Interviewer: The starting design is an antibody Fv against a MafI family immunity protein from Pseudomonadota.

Fv: VH: QVQLVQSGAEVKKPGASVKVSCKAFGYGSTSGFMHWVRQAPGQGLEWVGWINPLFGTTNYAQKFQGRVTMTRDTSISTAYMELSRLRSDDTAVYYCARLPPPPFGLDIWGQGTMVTVSS VL: DIQMTQSPSSVSASVGDRVTIACRASESVDDNLNWYQQRPGKAPQLLIYAASNLHSGVPSRFSGSGSGTDFTLTINSLQPEDFATYYCQQLSSSPFTFGGGTKLEIK

Target: MDTLTRDEVFEIVGELDDAILLDLIATGATYGELLEACTWLSSDDAMGEILEHPPQGRVAELCDILSRMDWPDERD

Computed backbone of the complex, before any changes:
């Protein structure tokens, strides 16, 4: 069973608060699922895409956990 | 519609460095991960690495570790790839390409930047 | 690293033919396998993602199949514009390696 490790989380999202890190690992999600969650949260037009193709299962859970972070400001 | 526009061709001597830019245009211009892929003349595609433009985190193929640096400037929607200590076998077209949510594949590619390393 | 092996390295075929290109992964990539078309002098273009899903705008004569380690790209009723090199790529784990390519030449 290939689940997230601390090093894999750091690779994708960088340094995190320990509580958020532990919550991510506790989901049992994979590297690919975390990668996908990050692509959803980095989109500046995600509302339209979420309504049409919402993330499911662990990806959605990861999105919820990651939304608790202070995300960098993003502008077009 | 998203479009990726890369900087122009470069001619370098061995030992020099090159920095290629990739500017994103359109909705979701910083969405997803930016990948870099190269192709030597007459050869196949070779994955170099990716950058998450939101966090600035990176992942490089082992053969480029220590020589490649990927960065971004989110204020101008631009990703960069710098390759140092150039050798003649670094001569290639370098592409940037976007990895979005669905479809989970490199769906938008830059036009490519030819980097020629000649002695 | 997951190695991706394509076969054949080149193929010659006539307009109207059915062409099949194989891609084999050194370990399972589940269905995280994409196919790209590259015409001479152009950037690659995504054809198939997740082994079998056609990317938007790709003609229905293209199809992908397989899972795990063995994958195929099929072109039914080959057209002159299909002259190109085709690459597979796995997105299961980093590094996200490509196959060596298959050059399709039209007789």
């Amino acid at each position: 069973m290939d689940t997230l490790t601390r090093d894999e989380v750091f690779e994708i999202v960088g340094e995190l608060d320990d509580a958020i890190l532990l919550d991510l690992i506790a989901t049992g999600a994979t590297y690919g699922e975390l990668l996908e969650a990050c692509t959803w949260l980095s989109s500046d037009d995600a509302m339209g895409e979420i309504l049409e193709h919402p993330p499911q299962g662990r990806v959605a859970e990861l999105c919820d956990i990651l939304s608790r972070m202070d995300w960098p400001d993003e502008r077009d | 519609q998203v479009q990726l526009v890369q900087s122009g061709a470069e001619v370098k001597k061995p030992g020099a460095s090159v920095k290629v830019s990739c500017k994103a245009f359109g909705y979701g211009s910083t969405s997803g991960f930016m990948h870099w892929v190269r192709q030597a003349p007459g050869q196949g595609l070779e994955w170099v690495g990716w950058i998450n433009p939101l966090f600035g985190t990176t992942n490089y193929a082992q053969k480029f570790q220590g020589r490649v640096t990927m960065t971004r400037d989110t204020s101008i929607s631009t990703a960069y790839m710098e390759l140092s200590r150039l050798r003649s076998d670094d001569t290639a077209v370098y592409y940037c390409a976007r990895l979005p949510p669905p479809p989970f594949g490199l769906d938008i590619w830059g036009q490519g930047t030819m980097v020629t390393v000649s002695s | 690293d997951i190695q991706m092996t394509q076969s054949p390295s080149s193929v010659s075929a006539s307009v109207g033919d059915r062409v099949t290109i194989a891609c084999r992964a050194s370990e399972s990539v589940d269905d995280n396998l994409n196919w790209y078309q590259q015409r001479p002098g152009k950037a690659p273009q995504l054809l198939i993602y997740a082994a079998s899903n056609l990317h938007s705008g790709v003609p229905s004569r293209f199809s992908g199949s397989g899972s795990g380690t063995d994958f195929t790209l099929t072109i039914n009723s080959l057209q002159p514009e299909d002259f190109a090199t085709y690459y597979c790529q796995q997105l299961s784990s980093s590094p996200f390696t490509f196959g060596g390519g298959t050059k399709l030449e039209i007789k």

How does it sit?

Designer: It has no reliable pose. All structures and binding changes here are computed predictions, not measurements. HC and LC mark the binder's heavy and light chains, each numbered sequentially.

Interviewer: What does HC G32D+P102Y do?

Designer: It brings a predicted gain and becomes the parent. In CDR-H3, HC Y102 lies against target W40, E49 and H53, hydrogen-bonding to the histidine, while HC D32 grazes target S43. The tyrosine's ring and hydroxyl plausibly help, though neither swap is isolated.

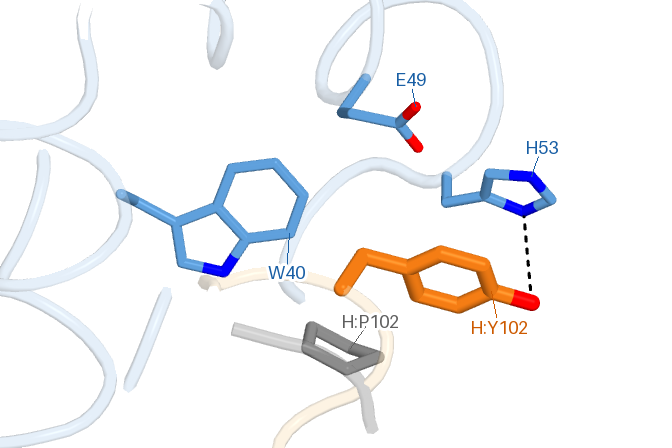
HC P102Y, old side chain gray and new orange, with target W40, E49 and H53 in blue. These views use one predicted model apiece and draw its polar contacts as dashes; only those that persist from model to model count as bonds in the text.

Interviewer: And HC F55Y+L99Y?

Designer: It underperforms badly in silico. In the parent, HC F55 in CDR-H2 meets target V13, W71 and P72, and HC L99 meets target L35 and T39. The pose becomes uncertain, perhaps because these largely nonpolar patches accommodate hydroxyls poorly.

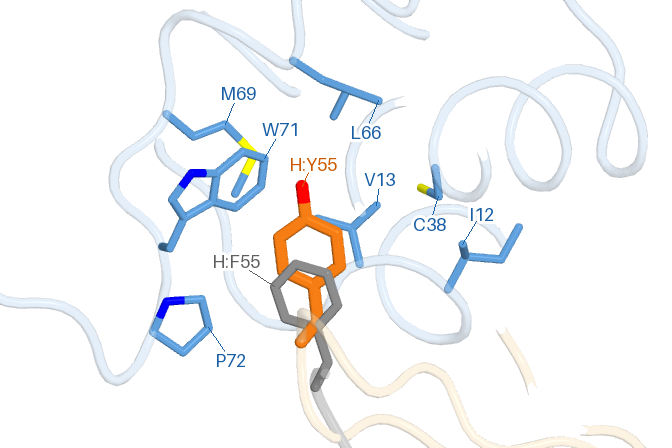
HC F55Y with target V13, W71 and P72.

Interviewer: HC P101M+F104R?

Designer: A large predicted loss, without a dependable pose. In the parent's CDR-H3, HC P101 rests on target T39, W40 and S43, and HC F104 on target L35 and E36. Flexible chains may fit this helix less well than rings.

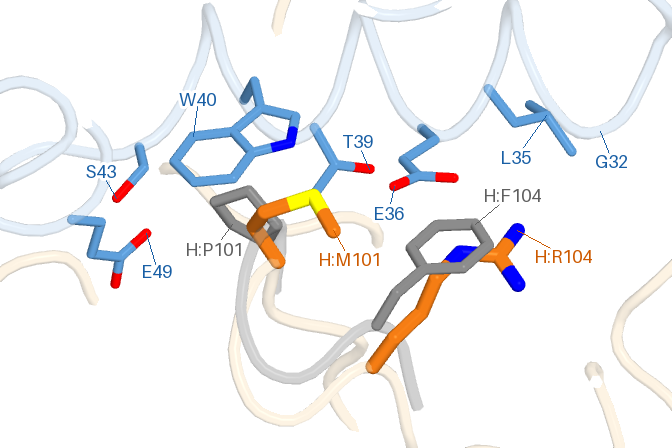
HC P101M+F104R with target L35, E36, T39 and W40.

Interviewer: What about HC Y27R+P100Y with LC S92D?

Designer: Predicted binding holds level, so the parent stays. HC Y100 hydrogen-bonds to the backbone of target D45 and A46, where proline only brushed target T39. HC R27 grazes target D45, and LC D92 keeps a backbone bond to target G32. The added contacts bring no evident benefit.

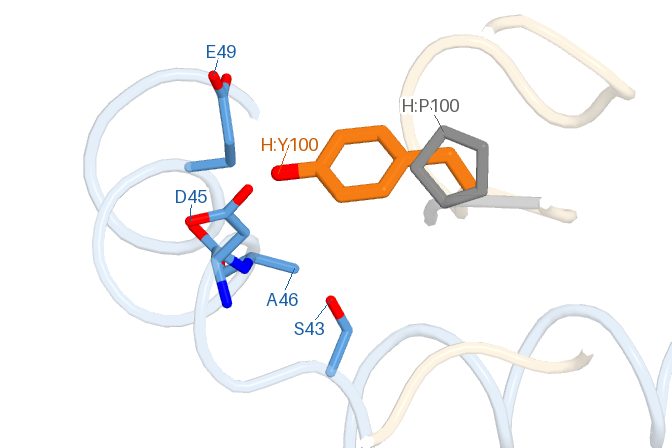
HC P100Y with target D45 and A46.

Interviewer: HC F104P with LC S94P?

Designer: That is predicted to diminish binding. It replaces the phenyl ring on target L35 and the serine against target Y31, leaving the pose unresolved. Prolines might also distort both loops.

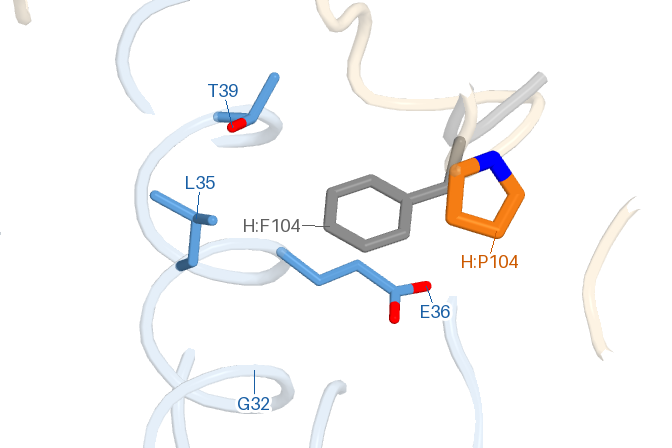
HC F104P with target L35 and E36.

Interviewer: HC F104L with LC D30G?

Designer: It underperforms in silico, with no clear placement. LC D30 has no stable contact to lose, so I suspect leucine covers target L35 and E36 less well than phenylalanine.

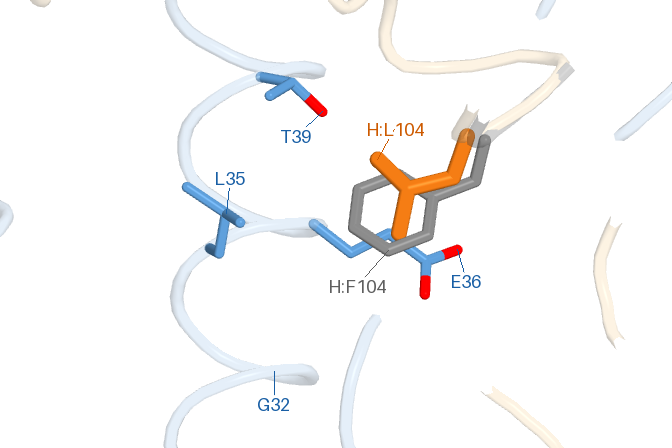
HC F104L with target L35 and E36.

Interviewer: HC F104V with LC F96M?

Designer: The predicted loss is large. Both parent rings touch target L35, and LC F96 also meets target Y31. Removing both may dismantle a shared hydrophobic patch, and no trustworthy pose remains.

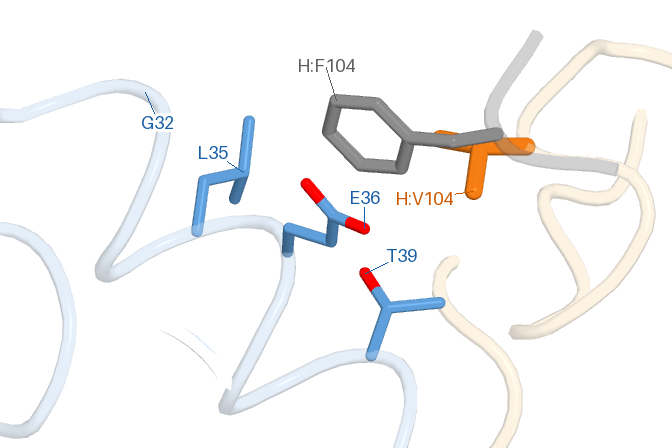
HC F104V with target L35 and E36.

Interviewer: How does HC F33I+N59E+P101L fare?

Designer: It is predicted to diminish binding sharply, and its placement is unclear. The parent's HC F33 and P101 both contact the target helix around T39. HC N59 hydrogen-bonds to target E11 and Y31, so glutamate there could face charge repulsion.

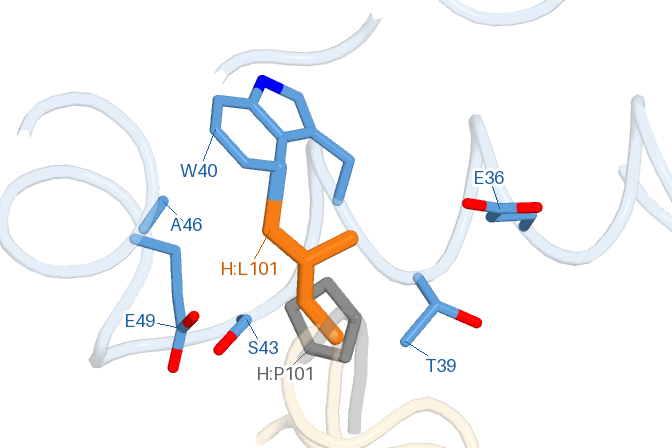
HC P101L with target T39, W40 and S43.

Interviewer: HC Y27F+F104L with LC F96R?

Designer: A predicted loss, with no settled pose. HC Y27 has no regular partner in the parent, but the other swaps remove both rings from target L35 and introduce a charge that probably suits it poorly.

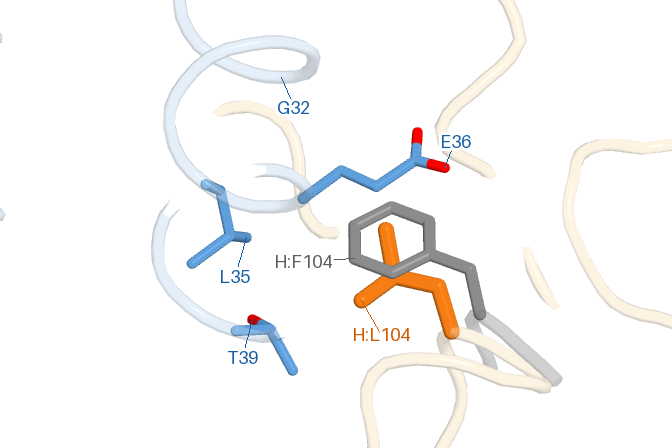
HC F104L with target L35 and E36.

Interviewer: HC N52A+T57Y?

Designer: This variant underperforms in silico. HC N52 and T57 give up hydrogen bonds to the backbone of target I12 and E11. Alanine barely reaches the target, and tyrosine's new packing against target F10, V13 and G14 apparently fails to compensate.

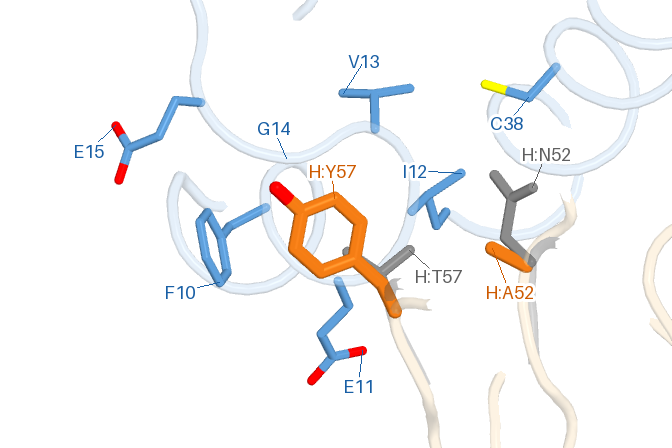
HC N52A+T57Y with target F10 through G14.

Interviewer: HC S31Y+P101E with LC N32D?

Designer: A steep predicted loss, and the pose is uncertain. In the parent, HC S31 bonds to target S42's backbone, HC P101 rests against target W40, and LC N32 skims target E36. This acidic surface may repel the new carboxylates.

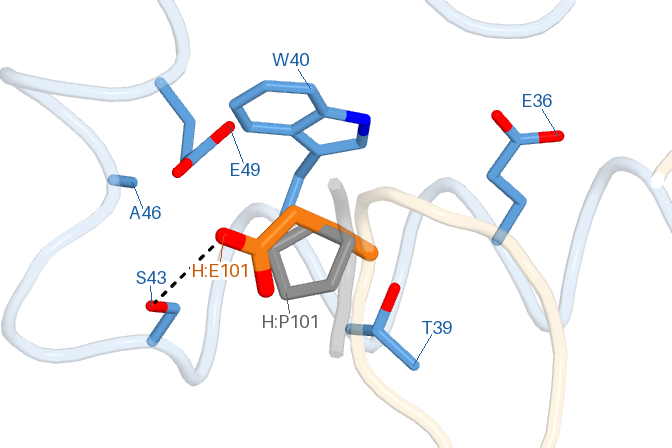
HC P101E with target E36, W40 and E49.

Interviewer: HC F104P with LC D30G?

Designer: It underperforms heavily in silico, with no reliable pose. Leucine costs less alongside the same LC swap, suggesting proline is a poorer substitute for the ring against target L35 and E36.

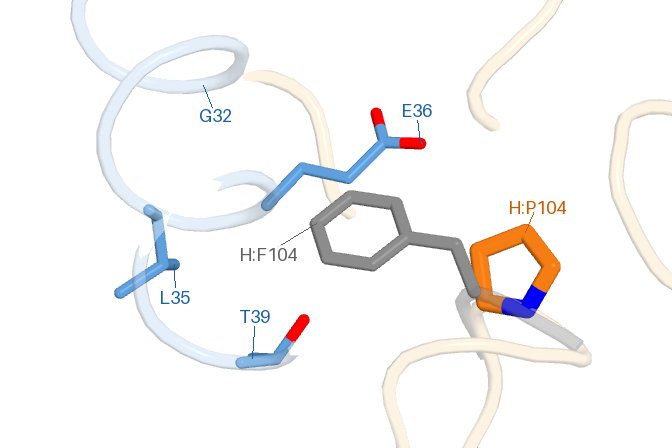
HC F104P with target L35 and E36.

Interviewer: HC N59R+F104Y?

Designer: Essentially no predicted change, so the parent stays. HC R59 trades hydrogen bonds for a salt bridge with target E11. HC Y104 keeps contact with target E36 but not L35. The swaps may be tolerated or may offset each other.

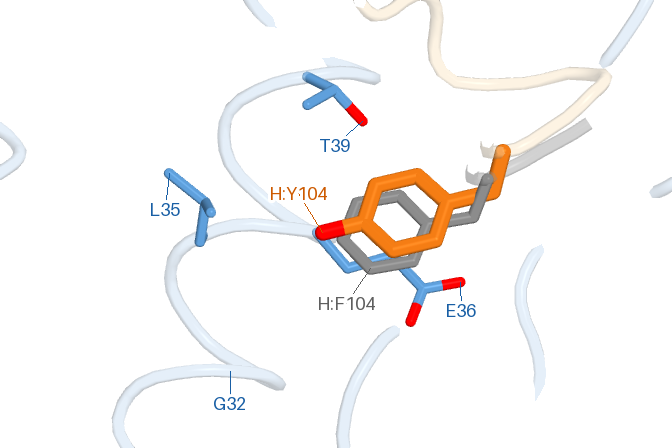
HC F104Y with target L35 and E36.

Interviewer: What about HC L54K+G56R?

Designer: It is predicted to boost binding greatly and becomes the parent. Where glycine had no lasting contact, HC R56 lies on target P72 and forms a salt bridge with target D76. HC K54 keeps leucine's contacts with target S42 and W71 and adds L41. Positive charge in CDR-H2 plausibly complements the target's acidic tail.

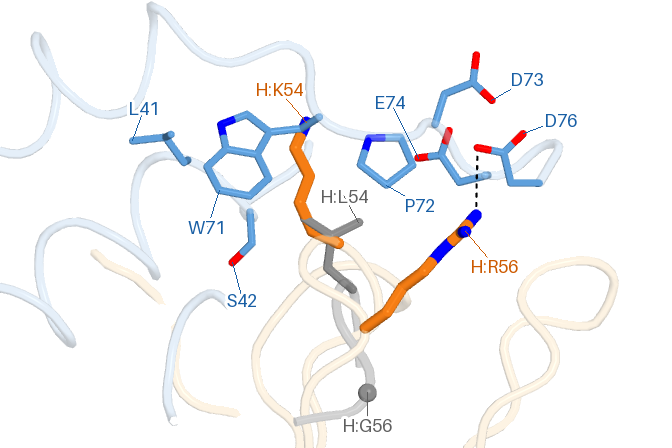
HC L54K+G56R with target L41, W71, P72 and D76.

Interviewer: HC D32G+P53L?

Designer: A large predicted loss. HC G32 replaces glancing contacts with hydrogen bonds to target S42, and HC position 53 stays without a partner. However, HC K54 loses target W71, and HC F55 loses target V13 and C38. The proline may hold CDR-H2 in shape.

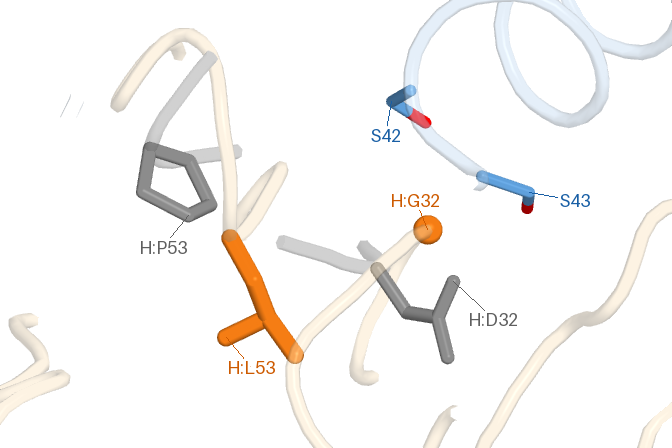
HC D32G+P53L with target S42 and S43.

Interviewer: HC R56G+Y102P with LC S94T?

Designer: It underperforms severely in silico, and the pose shifts. The salt bridge to target D76 disappears, and HC P102 retains target W40 but not E49 or H53. LC T94 still meets target Y31, making the HC reversions the likelier cause.

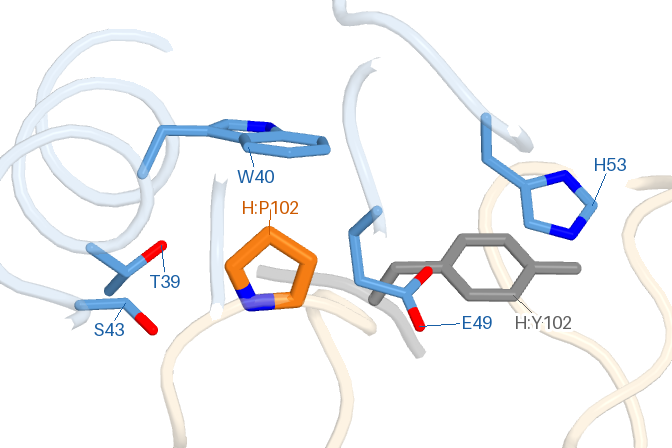
HC Y102P with target W40, E49 and H53.

Interviewer: HC D32G+P100S with LC N53S?

Designer: It outperforms in silico and becomes the parent. HC G32 bonds backbone to backbone with target S42, which aspartate only grazed, and HC S31 gains a bond to target D44's backbone, though the salt bridge to target D76 goes. HC S100 still brushes target T39, and LC position 53 remains without steady contact. Glycine may let CDR-H1 settle closer, which would implicate HC P53L in the earlier loss.

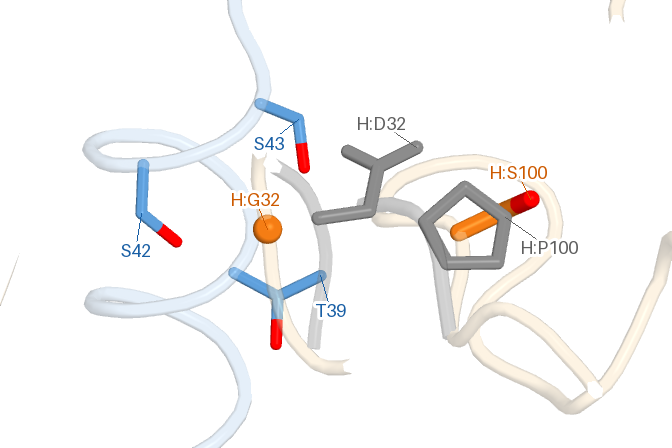
HC D32G+P100S with target T39, S42 and S43.

Interviewer: HC K54L+F104L with LC F96L?

Designer: A predicted loss. HC L54 drops lysine's contact with target E74, HC L104 loses target L35, and LC L96 scarcely reaches target Y31 and L35. Lost charge and thinner packing could both contribute.

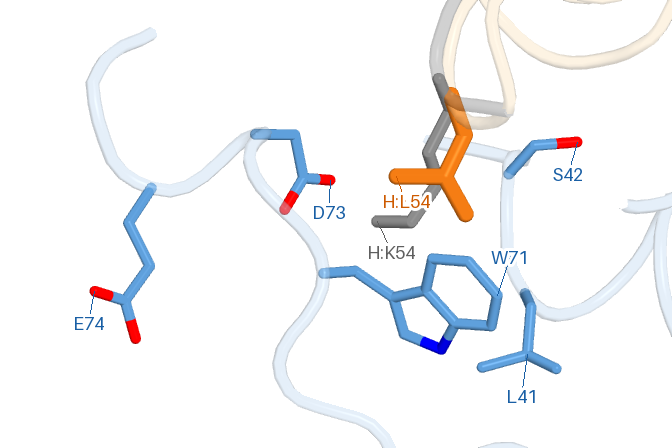
HC K54L with target L41, W71 and E74.

Interviewer: Which design leads overall?

Designer: The current parent, a large predicted gain over the start, with a confidently modelled interface. It carries HC L54K+G56R+P100S+P102Y and LC N53S, with HC position 32 back to glycine.

Its sequence: VH: QVQLVQSGAEVKKPGASVKVSCKAFGYGSTSGFMHWVRQAPGQGLEWVGWINPKFRTTNYAQKFQGRVTMTRDTSISTAYMELSRLRSDDTAVYYCARLSPYPFGLDIWGQGTMVTVSS VL: DIQMTQSPSSVSASVGDRVTIACRASESVDDNLNWYQQRPGKAPQLLIYAASSLHSGVPSRFSGSGSGTDFTLTINSLQPEDFATYYCQQLSSSPFTFGGGTKLEIK

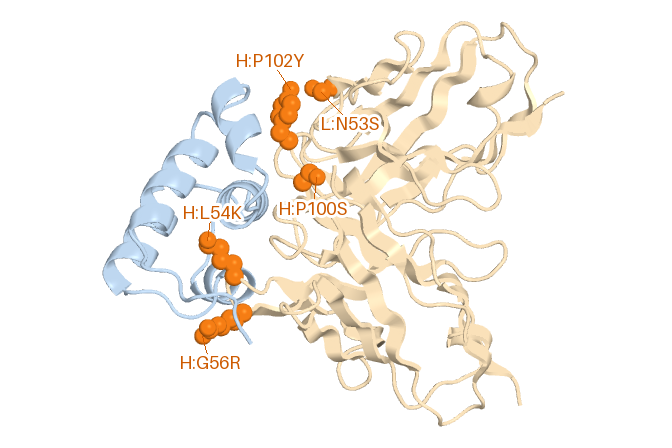
The final complex, target pale blue and binder pale orange, with side chains differing from the start as orange spheres.

Interviewer: What does this target want from a binder?

Designer: The predictions favor rings along its helical face: HC F33, HC F104 and LC F96 around target L35, and HC P101 and Y102 at target W40. Toward the acidic tail, they favor basic HC K54 and R56 flanking nonpolar HC F55. Small or polar HC S31, G32, N52, T57 and N59 supply hydrogen bonds.

They disfavor nonaromatic replacements at HC 104 and LC 96, new acids at HC 59 or 101, and losing HC P53. Because the swaps come in groups, each single-position preference remains an inference.